Binder design against a Vibrionaceae DUF2489 protein

The surface covered by the binder was mostly helical, with aromatic and aliphatic side chains bordered by polar and charged ones. It belonged to a DUF2489 domain-containing protein from Vibrionaceae, and the sequence used may represent a single domain. The binder was an 80-residue helical minibinder. All structures and binding outcomes here were computational predictions, not measurements.

Target sequence: MDSSLYALLDTTIKIGLGAAISGFTTYFVARYKNREDAKKDKQNWLRENKHDAYKKLSRCIMSFSLDGGEVHSAFDYFALLSECALLTENKDLIDELSSFLHKLEQVNRFTDSNALEDKDKAEKIYHEIYSQRLELVNKLQEDLART

Starting binder: DEEEEEKRRELEEKAFVVFSGLLSLARLVLDDDDAVVVAFFLYFSFAFIRDNELNPDEVSSVVSSASSFVFSRIERKLRR

Folding the sequences together gives this model.
Amino acid sequence: MDSSLYALLDTTIKIGLGAAISGFTTYFVARYKNREDAKKDKQNWLRENKHDAYKKLSRCIMSFSLDGGEVHSAFDYFALLSECALLTENKDLIDELSSFLHKLEQVNRFTDSNALEDKDKAEKIYHEIYSQRLELVNKLQEDLART
Amino acid sequence: DEEEEEKRRELEEKAFVVFSGLLSLARLVLDDDDAVVVAFFLYFSFAFIRDNELNPDEVSSVVSSASSFVFSRIERKLRR
Repeated sequence: MDSSLYALLDTTIKIGLGAAISGFTTYFVARYKNREDAKKDKQNWLRENKHDAYKKLSRCIMSFSLDGGEVHSAFDYFALLSECALLTENKDLIDELSSFLHKLEQVNRFTDSNALEDKDKAEKIYHEIYSQRLELVNKLQEDLART
Repeated sequence: DEEEEEKRRELEEKAFVVFSGLLSLARLVLDDDDAVVVAFFLYFSFAFIRDNELNPDEVSSVVSSASSFVFSRIERKLRR
């Protein structure tokens, strides 16, 4: 393997990623601070975004199936988790959601597998998380009500 | 094909586990401003992995960079 090329590629990725994220973060923070004197508008914005995020997440939690219906990628679940993590003050809820979404991603992946043992794994995990769905949605609704 | 897609999904699951752990740790330890920075960094790092279909070695490099970034901010916080 050409270690010079690998090192160049690695450096390019780190520089590009850092610059893009740094630029976006700087712009977002600056825009956020420029609106700081509109405190009531911020509280209304937060409430509306929290409701939208929790609605999407609740729909995701309640609609999953073993038959390989609509499948979300690991990235889609991380995007949902990240949105909720930024909006909630309940840090234990972040851990519970993360655990549930990880198991849900595993169910989706194993259900699509041709391996018989993977289908057995999917069924076991599915039954484990199926009973937890309503409790999680209730916790999201309670967190939303405390806004 | 189907086998290549399965390998990609497995690699993304591993990234999910690491990134969600880092996100949770950041929300526990860092203040809100730092947690926002970390969350966006992790989000775009994960998006970069997915959109460029990185191989396992490249994914490992991005994950390591993301971990170093998060732990550097945590270490700075704890020294104060």

Each step edited the current lead, initially the starting binder, and was compared with it.

Step 1. E6R + L28E changed two residues in the binder's first helix: Glu6, which grazed target Arg109, and Leu28, which grazed target Lys91. The variant ranked far lower, with no reliable binding mode. Arg6 may have been repelled by Arg109, although the two edits were not separated here.

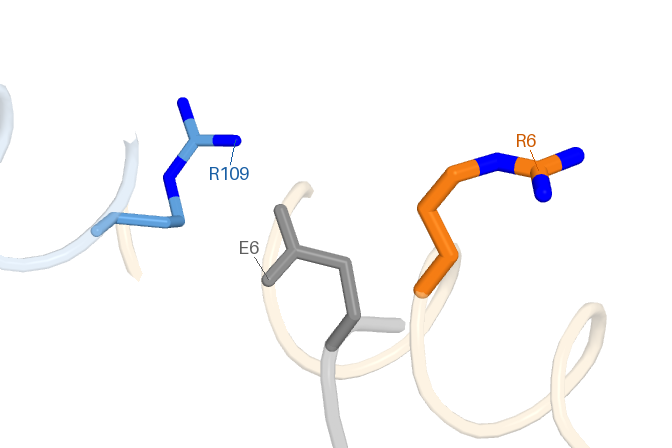
E6R near target Arg109, overlaid on the earlier pose, with the old side chain gray, the new one orange and target residues blue. Throughout, dashed lines are the polar contacts of just the one model drawn; a bond that most other predictions lack is treated as absent in the text.

Step 2. V17S replaced a first-helix valine that rested against target His102. It was predicted to be severely damaging, and the binder could not be placed with confidence. Serine is smaller and polar, so it probably gave up a useful nonpolar contact with the histidine ring.

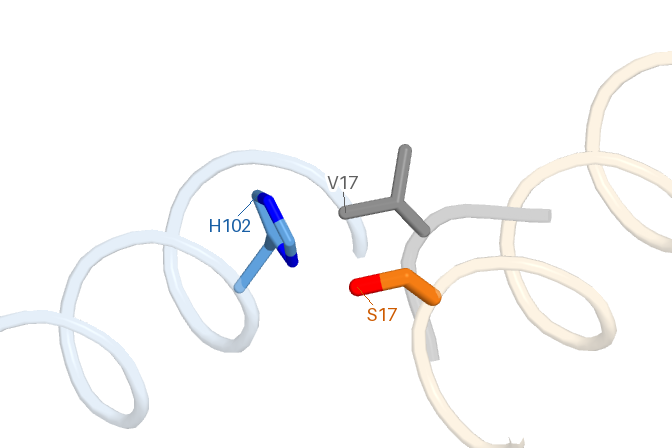
V17S beside target His102.

Step 3. A47K lengthened a second-helix residue that touched target Phe75. The edit was predicted to be tolerated, ranking about level, and was not kept. Lys47 still met Phe75, and binder Phe44 gained contact with target Phe28. The flexible lysine could presumably lay its carbon chain against the ring while keeping its charge exposed.

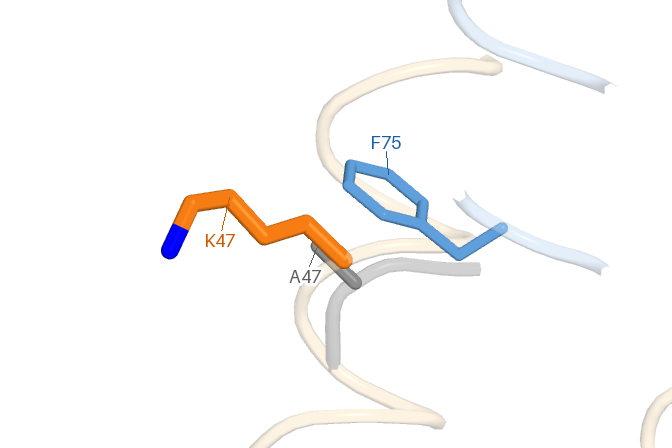
A47K beside target Phe75.

Step 4. E6L + Y43M altered Glu6, at the fringe of target Arg109, and second-helix Tyr43, which lay against target Phe75 and Ala79. This design ranked higher and became the current lead. Leu6 touched target Ser113, and Met43 fitted against target Phe78, Ala79 and Ser82, while binder Phe16 lost contact with target Ala74. Flexible methionine may have suited that surface better than a rigid ring, but either edit could have supplied the gain.

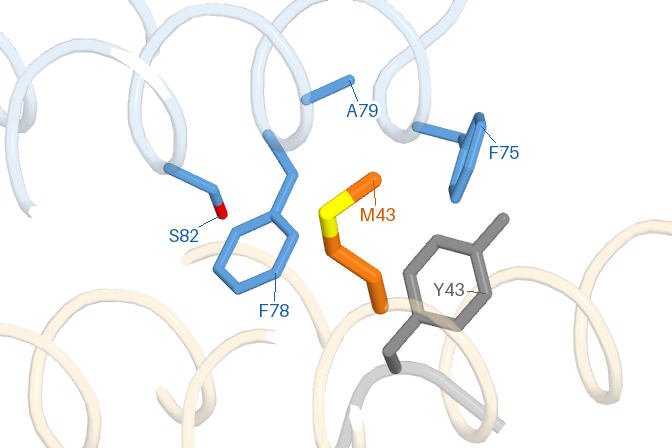
Y43M among target Phe75, Phe78, Ala79 and Ser82.

Step 5. F46Q removed a second-helix ring that nestled against target Ala74, Phe75 and Phe78. The calculation strongly disfavored it and found no dependable pose. A polar amide was probably a poor substitute in this hydrophobic cluster.

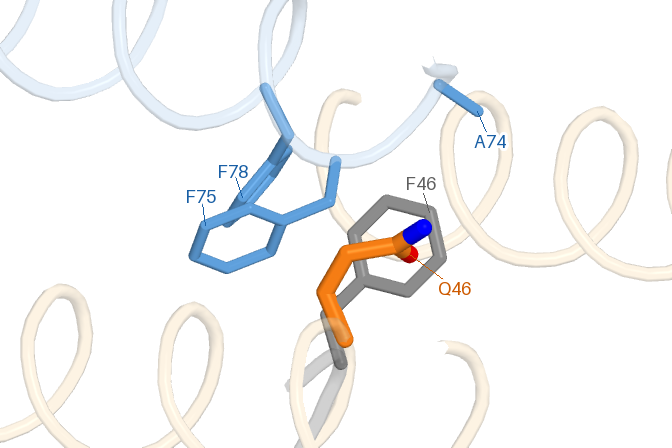
F46Q overlaid on the earlier pose, with target Ala74, Phe75 and Phe78.

Step 6. F46Y added a hydroxyl to the same ring, facing the same three target residues. This variant scored far below the current lead, its placement uncertain. Together with the glutamine result, this suggested that the site accommodated polar groups poorly, even on an aromatic side chain.

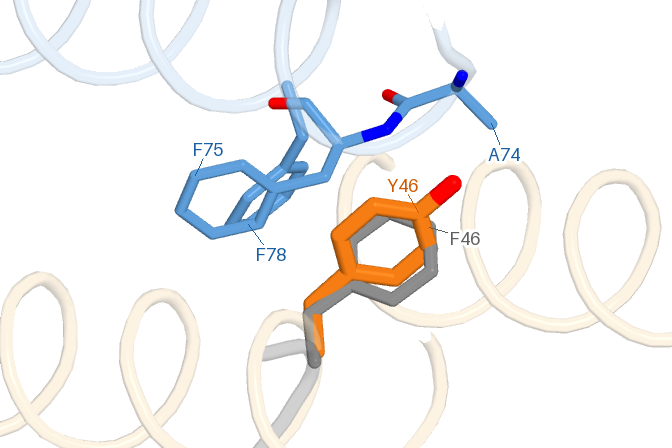
F46Y overlaid on the earlier pose, with target Ala74, Phe75 and Phe78.

Step 7. L6R + E13A replaced Leu6, which touched target Ser113, and first-helix Glu13. The glutamate hydrogen-bonded to target His102 and Gln106 and formed a salt bridge with Arg109, although it also lay near the like-charged Glu105. The pair ranked much lower and yielded no credible complex. Alanine could not maintain those polar bonds, and Arg6 again put positive charge near Arg109, so either may have been responsible.

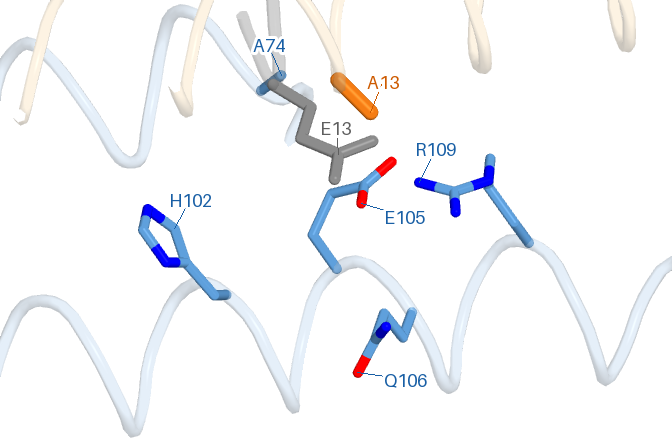
E13A with target His102, Glu105, Gln106 and Arg109.

Step 8. R27H + L28F changed neighbors late in the first helix. Arg27 hydrogen-bonded to the backbone of target Ala85 and Thr88 and leaned on Ala85 and Ile94, while Leu28 contacted target Lys91. The combination was predicted to be highly damaging, leaving the docking unresolved. Histidine was probably too short to reproduce arginine's bonds, though the added bulk of Phe28 could also have mattered.

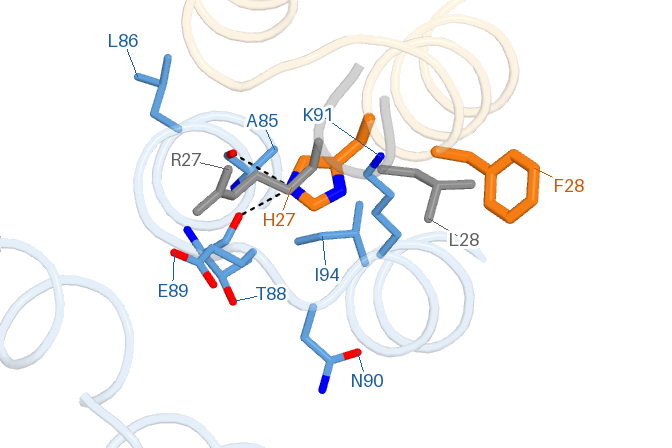
R27H + L28F near target Ala85, Thr88, Lys91 and Ile94.

Step 9. F69Y added a hydroxyl to a third-helix residue that only brushed target Ser22 and Thr26. It scored far below the current lead, with no trustworthy pose. Such faint contacts did not explain the loss.

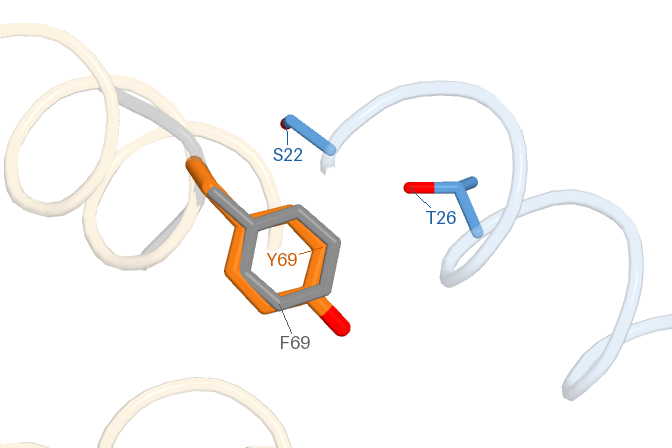
F69Y overlaid on the earlier pose, near target Ser22 and Thr26.

Step 10. E12K + E58D reversed the charge of first-helix Glu12, marginally in contact with target Ala74, and shortened third-helix Glu58, equally marginal at target Thr11. The pair was heavily disfavored by the calculation, which did not settle on a convincing arrangement. The contacts offered no clear cause.

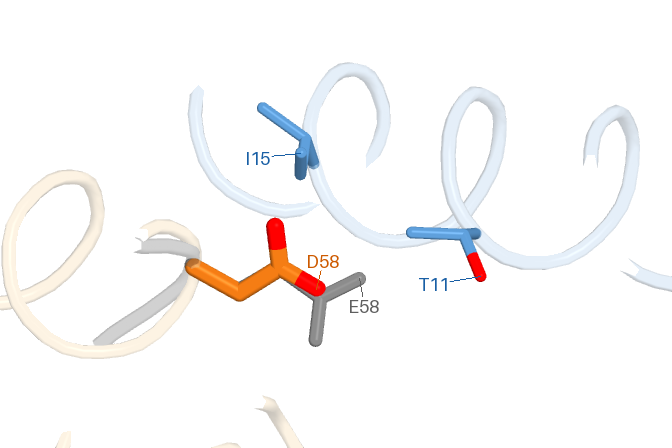
E58D overlaid on the earlier pose, near target Thr11 and Ile15.

Step 11. S20N + D32T changed first-helix Ser20, hydrogen-bonded to target Ser98, and second-helix Asp32, which had no consistent target partner. The result ranked far lower and lacked a secure pose. The larger asparagine may have crowded a close-fitting polar contact, but an effect of Thr32 could not be excluded.

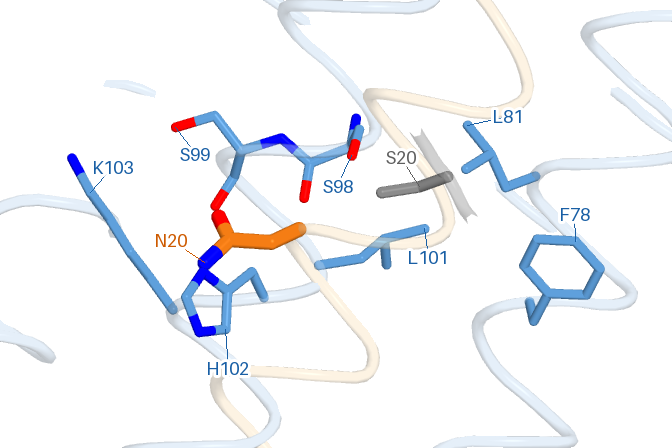
S20N overlaid on the earlier pose, near target Ser98, Leu101 and His102.

Step 12. A47Y put an aromatic ring in place of the alanine touching target Phe75. The calculation disfavored it sharply, and no reliable complex emerged. Because lysine had been tolerated here in the starting binder, a broad, rigid ring was a likelier problem than length alone.

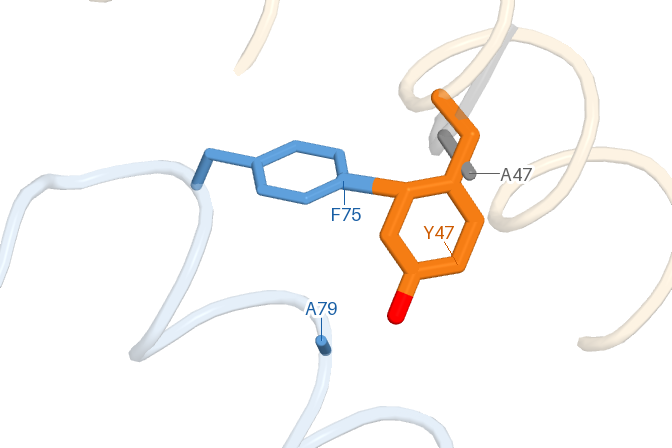
A47Y beside target Phe75 and Ala79.

Step 13. L28E introduced an acid where leucine lay against target Lys91. It was predicted to be advantageous and joined Leu6 and Met43 in the current lead. Glu28 kept the contact and added a salt bridge with Lys91, the likely source of the gain. Elsewhere, binder Leu6 reached target Arg109 and binder Phe44 met target Phe28, while binder Asp32 came near the like-charged target Glu89. The result pointed to Arg6 as the liability in step 1, although the background differed.

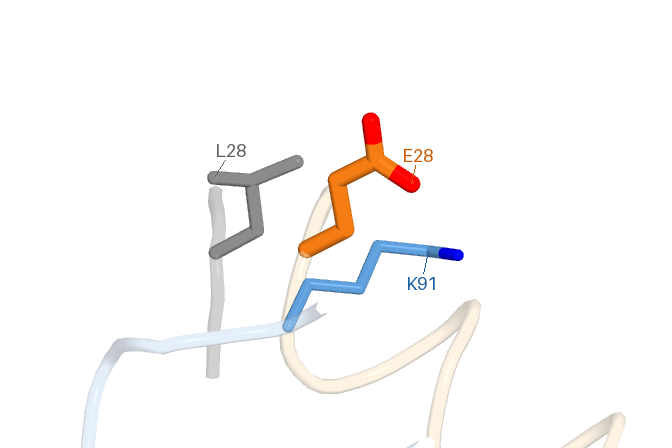
L28E beside target Lys91.

Step 14. V17S + M43Y replaced the valine against target His102 and the methionine now resting on target Phe78 and Ser82. The variant scored far below the current lead and could not be confidently docked. V17S had been damaging alone, so this step said little about tyrosine.

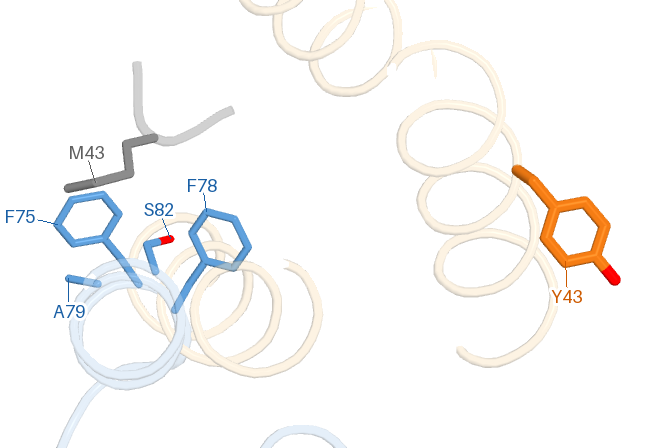
M43Y overlaid on the earlier pose, with target Phe75, Phe78, Ala79 and Ser82.

Step 15. M43Y alone restored the original tyrosine in place of the methionine contacting target Phe78 and Ser82. It ranked much lower, with no well-defined pose. This supported a contribution from Met43 in step 4, perhaps through its more adaptable shape. Tyrosine had been accommodated in the starting complex, however, so the size of the penalty probably depended on the other edits.

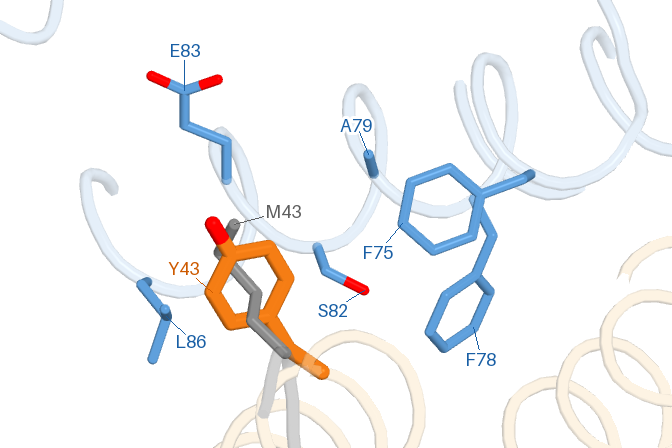
M43Y among target Phe75, Phe78, Ala79 and Ser82.

Step 16. E10S + N55F changed first-helix Glu10, which lay against target Arg109, and loop residue Asn55, which made no lasting target contact. The pair was predicted to be very damaging, and its binding mode was uncertain. Losing an acid beside Arg109 or disturbing the loop could each have accounted for this.

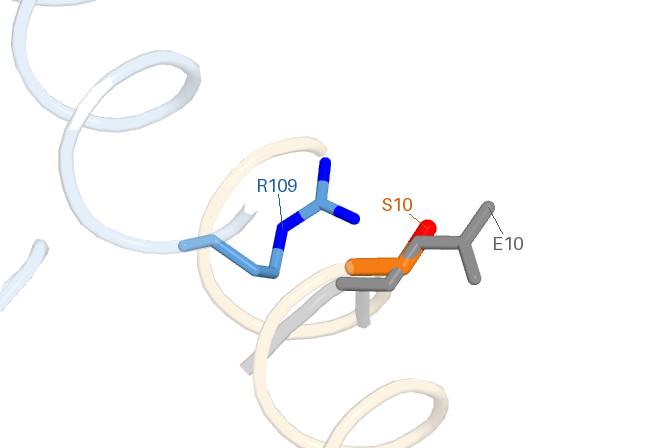
E10S overlaid on the earlier pose, beside target Arg109.

The best design overall came from step 13 and carried E6L + Y43M + L28E. It ranked far higher than the starting binder, with a confidently predicted interface.

Final binder: DEEEELKRRELEEKAFVVFSGLLSLAREVLDDDDAVVVAFFLMFSFAFIRDNELNPDEVSSVVSSASSFVFSRIERKLRR

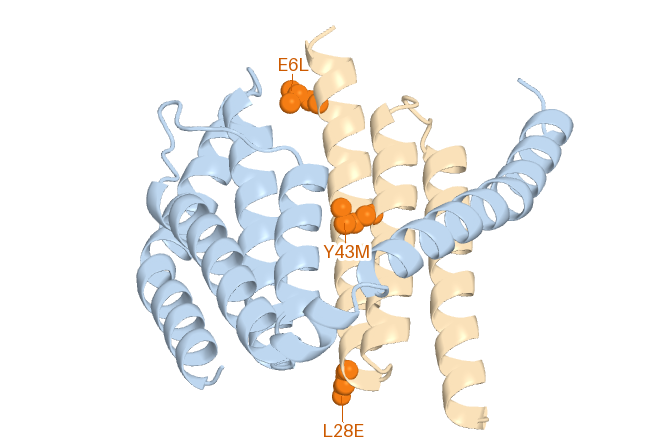
The final complex, with the target pale blue, the binder pale orange and side chains differing from the start as orange spheres.

The predictions favored a hydrophobic center around target Phe75 and Phe78, with binder Phe46 and the flexible Met43 against it and Val17 on target His102. Binder Phe16, Phe19, Leu23 and Leu42 also met Phe78, and Phe41, Phe44 and Phe48 covered the target helix bearing Leu17, Ile21 and Phe24, though these positions were never varied.

At the edges, the calculations favored complementary charge, most clearly binder Glu28 against target Lys91. The best model also retained Glu10 and Glu13 at target Arg109, a small Ser20 at target Ser98, and a long Arg27 reaching the target backbone. Those four, like the choice of Leu6, were tested only in paired edits and were less firmly established.

The predictions argued against polar groups at binder position 46, serine at 17, tyrosine at 43 or 47, and probably arginine at 6. Even residues with little target contact, such as Phe69, could not be assumed safe to change.